# Designing a minibinder against a Streptomyces SDR oxidoreductase

The target is an SDR family NAD(P)-dependent oxidoreductase from Streptomyces, or possibly one domain of it.

Target sequence: MCRPLHRCDHRPQPRIVNVGSAATRIANPVQIGYTVSKAALAALGPSLANELGRRGITVNTVEPGVVQTDLIGDYATVPEAVAALESITALGRMGQPEDVADVVGFLAGPQGRWVTGQTIDVSGGTYLGPLIPE

Starting minibinder: SDDDPNEIKVLVTELDLDDDGNVVIIKYVVIVDSKGVTIFPQVVRVPAGEFTVDVLLNSKLDALENPENVDEDAPDPPAFLQ

Predicted structure:
């Protein structure tokens, strides 16, 4: 219960953003354990959103693709791997941390207040289906 | 300093499986305020046979209520949380 006036005004509502992976949409048998854990996280999102919605807490999942970071190193610096990734990505480039951060920021900020229980692919459209060669 | 009405608090979580059959609940409480961005990493390992929605929910609420209980074993935060 709020004390008069000041404590009621100090209430940024926390948000929950699960970090899934676009790999859950890609049938890659080599990473079954990773894929199962990421799929479970996304599948539980709506249940948690229902549980926490009365408290004003949103629960959403972002599913990044491959993102270029200082820590990825070996994979991100192999030109053949980068070209292959870009060839199956609808937006045609490797993701950057800012590409994911902006979506997380939207979900965490005031504009995301009415979005809950959702899973948002933030992969630039990686492997949406067969690409037709030009 | 003590009361920032523009503070944004978000719990960013990941879920993983380790080689011992545990569900690894990775949690980052991210606080964005006038001082910048502060990240409090935590990690909990739960045997897969004991993992439930309630365990996951309670773990997330605990992180939100106790952000400063940082775990040294927690993975480094993803770059996009910078």
């Amino acid at each position: 219960m709020c004390r008069p006036l000041h404590r009621c005004d100090h209430r940024p509502q926390p948000r929950i953003v699960n970090v899934g992976s676009a790999a859950t949409r890609i049938a890659n048998p080599v990473q079954i354990g990773y894929t199962v854990s990421k799929a479970a996280l996304a599948a539980l999102g709506p249940s948690l959103a229902n549980e926490l919605g009365r408290r004003g807490i949103t629960v959403n999942t972002v599913e990044p693709g491959v993102v270029q970071t200082d820590l990825i190193g070996d994979y991100a610096t192999v030109p053949e791997a980068v070209a292959a990734l870009e060839s199956i990505t609808a937006l045609g480039r490797m993701g950057q941390p800012e590409d994911v951060a902006d979506v997380v920021g939207f979900l965490a900020g005031p504009q995301g207040r009415w979005v809950t229980g959702q899973t948002i692919d933030v992969s630039g459209g990686t492997y949406l289906g067969p690409l037709i060669p030009e | 300093s003590d009361d920032d009405p523009n503070e944004i608090k978000v719990l960013v979580t990941e879920l993983d499986l380790d080689d011992d059959g545990n569900v690894v609940i990775i949690k980052y409480v991210v606080i964005v305020d006038s001082k910048g961005v502060t990240i409090f990493p935590q990690v909990v390992r739960v045997p897969a046979g004991e993992f439930t929605v309630d365990v996951l929910l309670n773990s997330k609420l605990d992180a939100l209520e106790n952000p400063e209980n940082v775990d040294e074993d927690a993975p480094d935060p993803p770059a996009f949380l910078q």

All structures here are computed models, so every effect on binding is a prediction rather than a measurement.

## The binder's first helix and first strand

Round 1 makes the replacement L56→S in the binder's first helix, where the leucine rests against target L44 and L48. The variant is predicted to bind far less avidly than the parent sequence, at this point the starting design. The model cannot place it on the target with confidence, so there are no new contacts to interpret. Serine is probably too small and polar to cover those leucines.

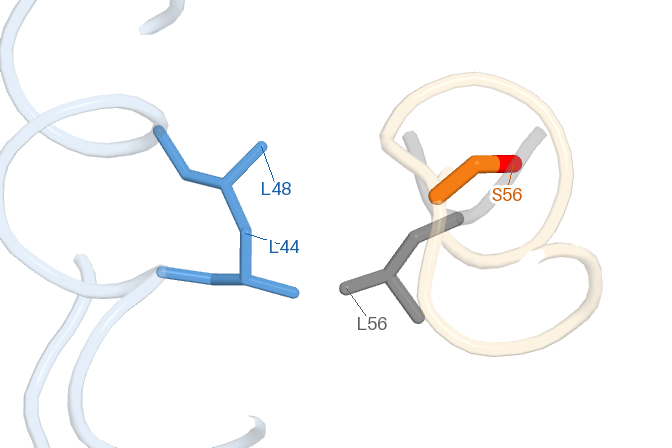
L56→S beside target L44 and L48, with the old side chain gray, the new one orange and target residues blue. Each close-up shows one of several predicted models, with close polar atoms joined by dashes; the description keeps to bonds found in a majority of the models.

Round 2 tries L17→Q in the binder's first strand, at a leucine that only grazes target G33 and S37. With glutamine there, predicted affinity is lower. It still brushes G33, but binder L15 loses its backbone hydrogen bond to target S37, and binder L61 leaves target L52. The cost may be indirect, since position 17 itself contributes so little contact.

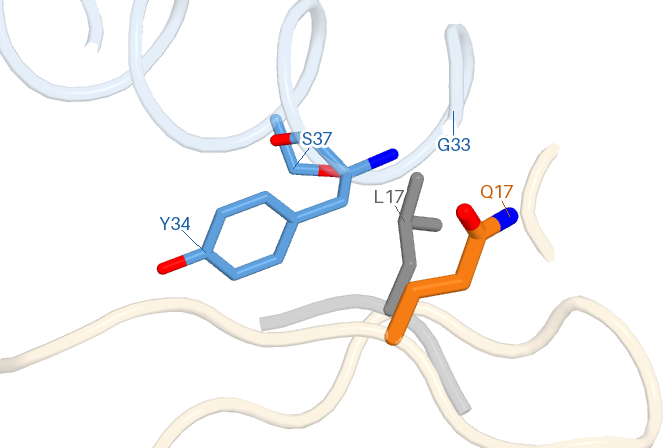
L17→Q with target G33, Y34 and S37.

Round 3 brings V10→L to the same strand, where the valine lies against target R15, V17 and A108. In the model this looks like a better binder, and it becomes the parent sequence. Leucine keeps the same partners, while binder L15 gains contact with target S37 and binder L61 and A79 lose contacts. The longer side chain may fill the space more snugly, though the contacts alone do not establish that.

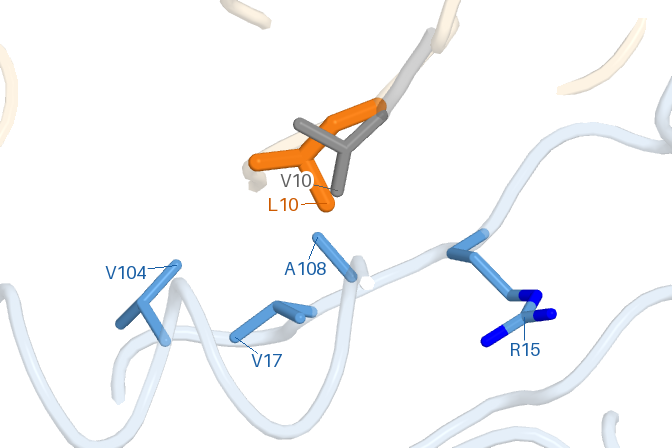
V10→L among target R15, V17, V104 and A108.

Round 4 tests K60→R in the helix. The lysine lies along target I16 and L48 and hydrogen-bonds to target N18. The replacement is expected to be highly detrimental to binding. Arginine keeps the bond to N18 but loses both nonpolar contacts, and binder T13 gives up its own hydrogen bond to N18. I infer that lysine's hydrocarbon stem is the useful part, and that a broad guanidinium group fits this spot poorly.

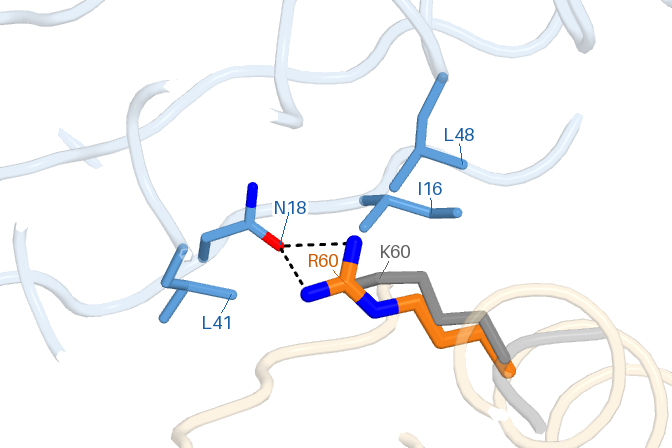
K60→R with target I16, N18, L41 and L48.

## Along the target's helix and the paired strands

Round 5 introduces V53→R in the binder's helix, where the valine scarcely reaches target L44 and L48. This variant is expected to bind more avidly than the parent sequence and is carried forward. Arginine lies against target L48, hydrogen-bonds to S47, including its backbone, and forms a salt bridge with E51, which binder L57 no longer touches. Its length seems to suit the boundary between nonpolar and polar surface, letting the stem cover leucine while the charged tip finds partners.

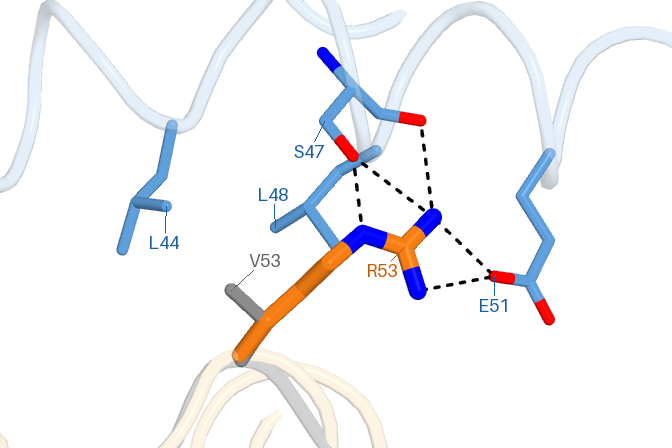
V53→R alongside target L44, S47, L48 and E51.

Round 6 makes L11→A in the binder's strand. This leucine pairs through its backbone with target R15 and V17, and its side chain meets target I16. Once alanine is in the sequence, computed affinity is much lower. The backbone hydrogen bonds survive, but the I16 contact disappears. Strand pairing apparently needs the support of a side chain long enough to cover that isoleucine.

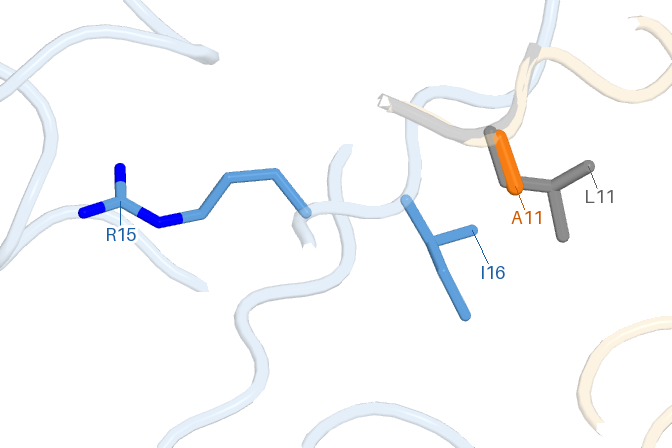
L11→A next to target R15 and I16.

Round 7 returns to binder position 17 with L17→I; in the current parent sequence, the leucine touches target G33. The modelled variant looks like neither a better nor a worse binder, so leucine stays. Isoleucine contacts target S37 instead, while binder L15 loses its packing there and binder D3 loses a salt bridge to target R11. This peripheral position seems to accept a similar nonpolar residue more readily than glutamine.

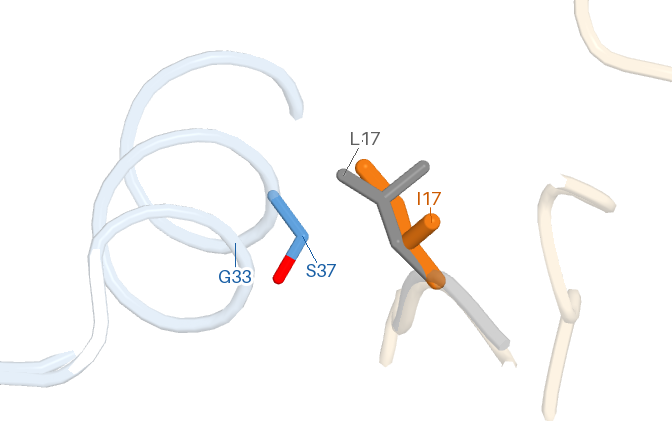
L17→I near target G33 and S37.

Round 8 tries F51→N in a binder loop, where the phenyl ring sits against target L44. The change is predicted to be very harmful to binding. Asparagine makes no lasting contact with the target. A short polar amide probably leaves L44 uncovered, and the ring may also help hold the binder's loop in shape.

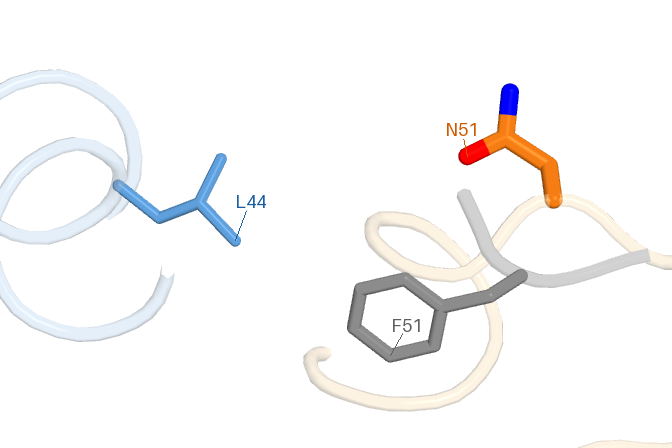
F51→N beside target L44.

## Nonpolar contacts around target V104 and L48

Round 9 tests L10→F, at the binder leucine that contacts target R15, V17 and A108. The variant is predicted to bind less avidly than the parent sequence. The ring retains R15 and A108 but trades V17 for V104. Next door, binder K9 loses both its contact with target P14 and its backbone bond to R15, and the salt bridge from binder D3 also goes. The extra bulk seems to pry at the strand pairing.

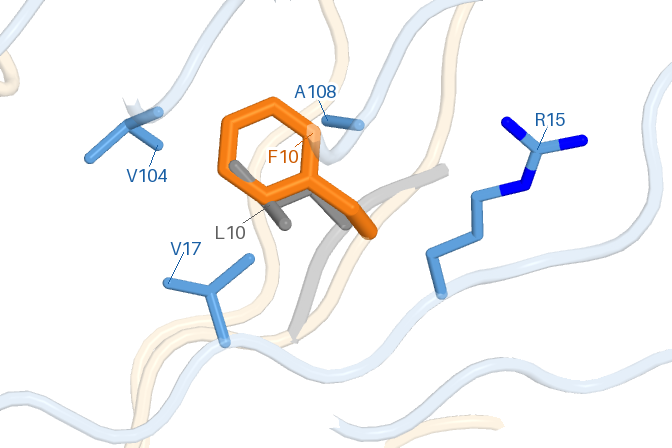
L10→F among target R15, V17, V104 and A108.

Round 10 makes L57→V in the binder's helix, where the leucine spans target L48 and L52. With valine in place, affinity is expected to fall. Valine touches target L48 and E51 but misses L52, and binder R53 loses its contact with L48. Binder L61 picks up L52 and binder E14 gains a salt bridge to target K38, apparently without compensating. Valine's shorter reach and weaker preference for helices could both contribute.

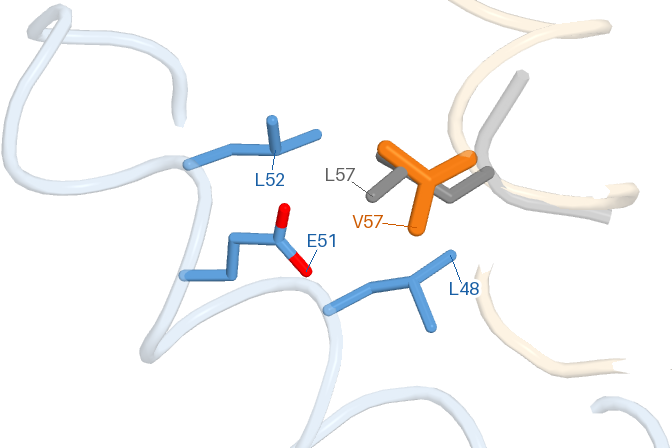
L57→V with target L48, E51 and L52.

Round 11 tries L10→I, again at the binder leucine lying against target R15, V17 and A108. The prediction makes this look like a worse binder than the parent sequence. Isoleucine keeps only A108, and binder I8 loses its own contact with that alanine. As the two isomers are the same size, shape is the likely issue: isoleucine, like the original valine, branches right beside the backbone, whereas leucine branches farther out.

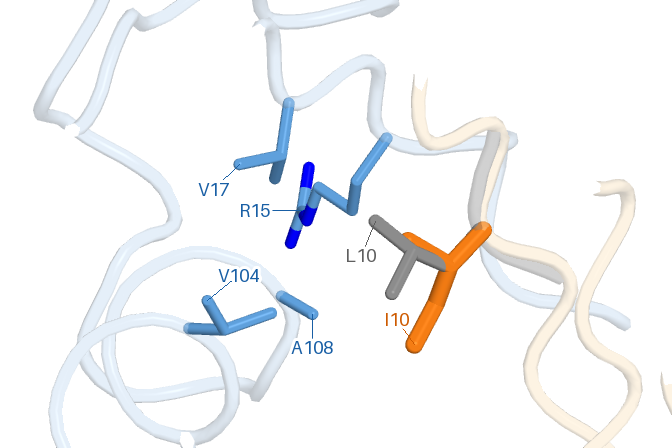
L10→I with target R15, V17, V104 and A108.

Round 12 puts F80→I in the binder's C-terminal loop. The phenylalanine nestles among target V19, P97, V100, A101 and V104. The replacement is computed to be detrimental to binding. Isoleucine holds on to V19, P97 and V100 but no longer reaches A101 or V104, which suggests that this broad nonpolar patch needs the area of a ring.

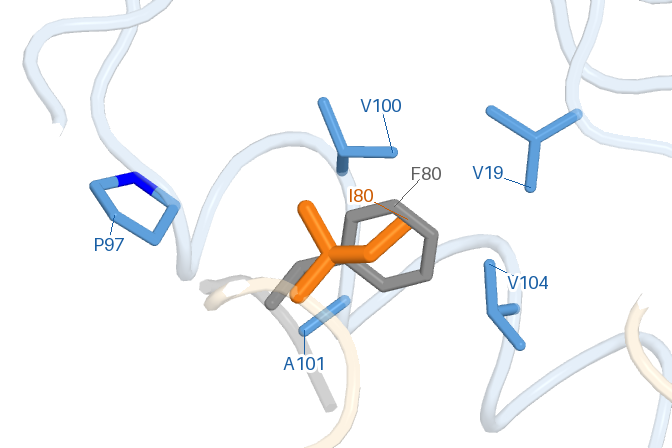
F80→I amid target V19, P97, V100, A101 and V104.

## Where the target's helix meets its strand

Round 13 revisits the binder's helix with L56→E, replacing the leucine that meets target L44 and L48. The variant is predicted to bind less avidly than the parent sequence. Glutamate still touches both leucines, so lost contacts are not the explanation. More likely, its carboxylate pays a price for shedding water beside a nonpolar surface. Its longer stem may explain why the penalty is milder than with serine.

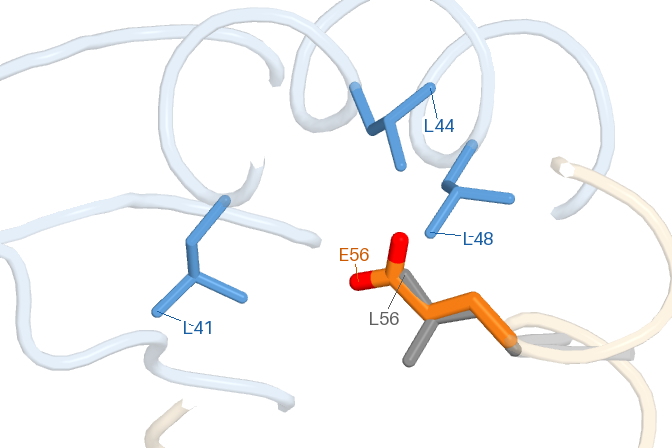
L56→E facing target L41, L44 and L48.

Round 14 tests K60→M, at the binder lysine that contacts target I16 and L48 and hydrogen-bonds to N18. With methionine, computed affinity is higher, and the variant becomes the parent sequence. Methionine keeps I16 and L48 and forgoes the hydrogen bond. Elsewhere, binder E7 gains a salt bridge to target R11 and binder L57 regains target E51, while binder R53 leaves L48 and binder L56 leaves both L44 and L48. Despite that reshuffling, the comparison with arginine suggests that position 60 benefits from a flexible nonpolar chain with no charge to bury.

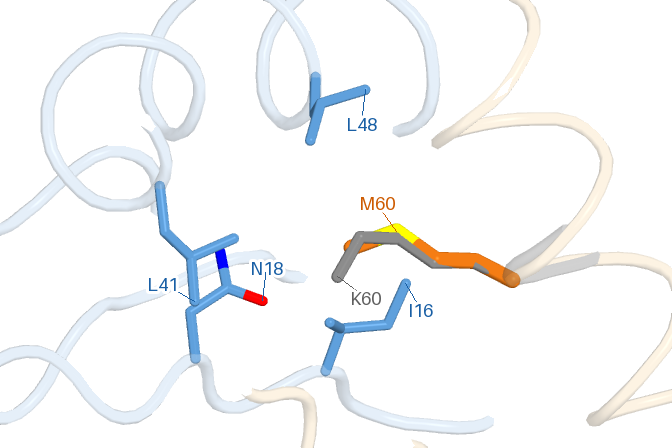
K60→M with target I16, N18, L41 and L48.

Round 15 makes T13→V in the binder's strand, where the threonine pairs through its backbone with target V17 and V19. In the model the variant looks about as good a binder as the parent sequence, which is retained. Valine preserves the pairing and touches target N18; binder L56 regains target L48, and the salt bridge from binder E7 is lost. The two side chains have nearly the same shape, and the hydroxyl seems dispensable at this stage.

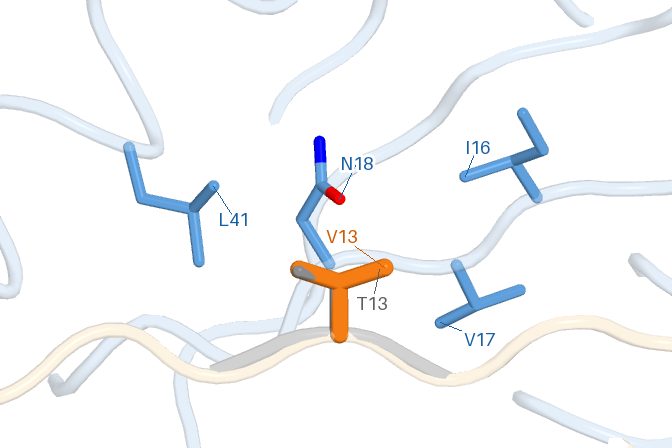
T13→V near target I16, V17, N18 and L41.

Round 16 tries L11→Y, at the binder leucine that covers target I16 and pairs with R15 and V17. The replacement is expected to weaken binding and is not kept. Tyrosine maintains those interactions and adds target P14, which binder K9 loses; binder L10, T13 and L56 also gain contacts. The contacts do not readily explain the decline, although a bulky ring with a polar tip may fit less comfortably than leucine.

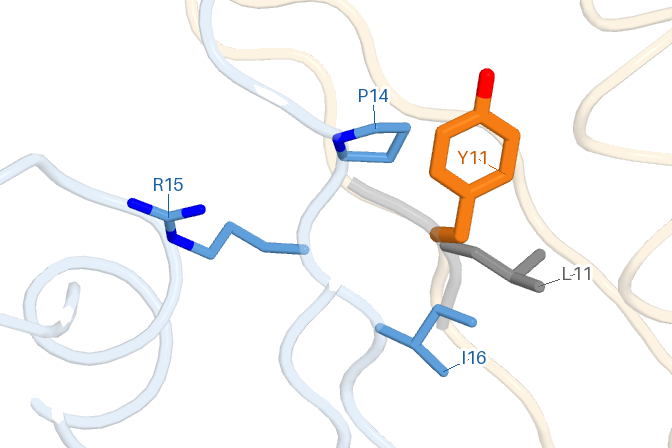
L11→Y beside target P14, R15 and I16.

## What this target wants from a binder

The best design overall carries V10→L, V53→R and K60→M. It is predicted to bind far better than the starting minibinder, with a confidently modelled interface.

Final sequence: SDDDPNEIKLLVTELDLDDDGNVVIIKYVVIVDSKGVTIFPQVVRVPAGEFTRDVLLNSMLDALENPENVDEDAPDPPAFLQ

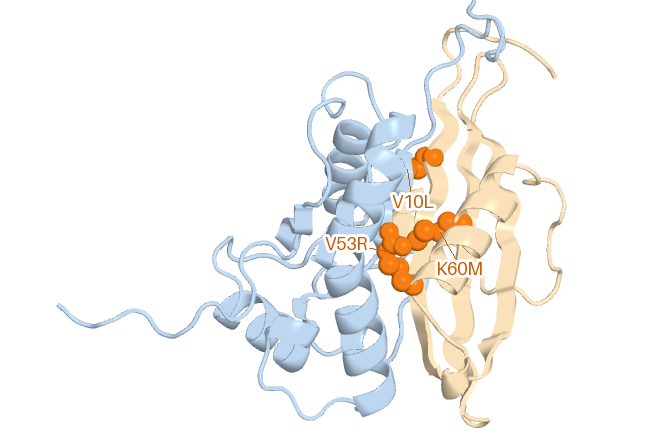
The whole final complex, with the target pale blue, the binder pale orange and side chains that differ from the start as orange spheres.

The predictions favor a binder strand that pairs with target R15, V17 and V19 through the backbones of binder residues 9, 11 and 13. Leucine is the best residue tried at both 10 and 11. At 10, avoid an aromatic ring or branching next to the backbone; at 11, alanine appears too small and tyrosine is also disfavored. There is more latitude at 13, which accepts threonine or valine, and at 17, which accepts leucine or isoleucine but fares worse with glutamine.

Against target I16, L44, L48 and L52, the models favor substantial nonpolar side chains: binder F51, L57 and M60. Leucine also beats serine and glutamate at 56, although its direct contacts fade in the final model. Charge helps at binder 53, where arginine reaches target S47 and E51, but is best avoided at 56 and 60. In the C-terminal loop, binder F80 should keep its ring to span the target patch from V19 to V104. Across these positions, the largest predicted losses come from shrinking a nonpolar side chain sharply or putting arginine where a slimmer chain nestles against the target.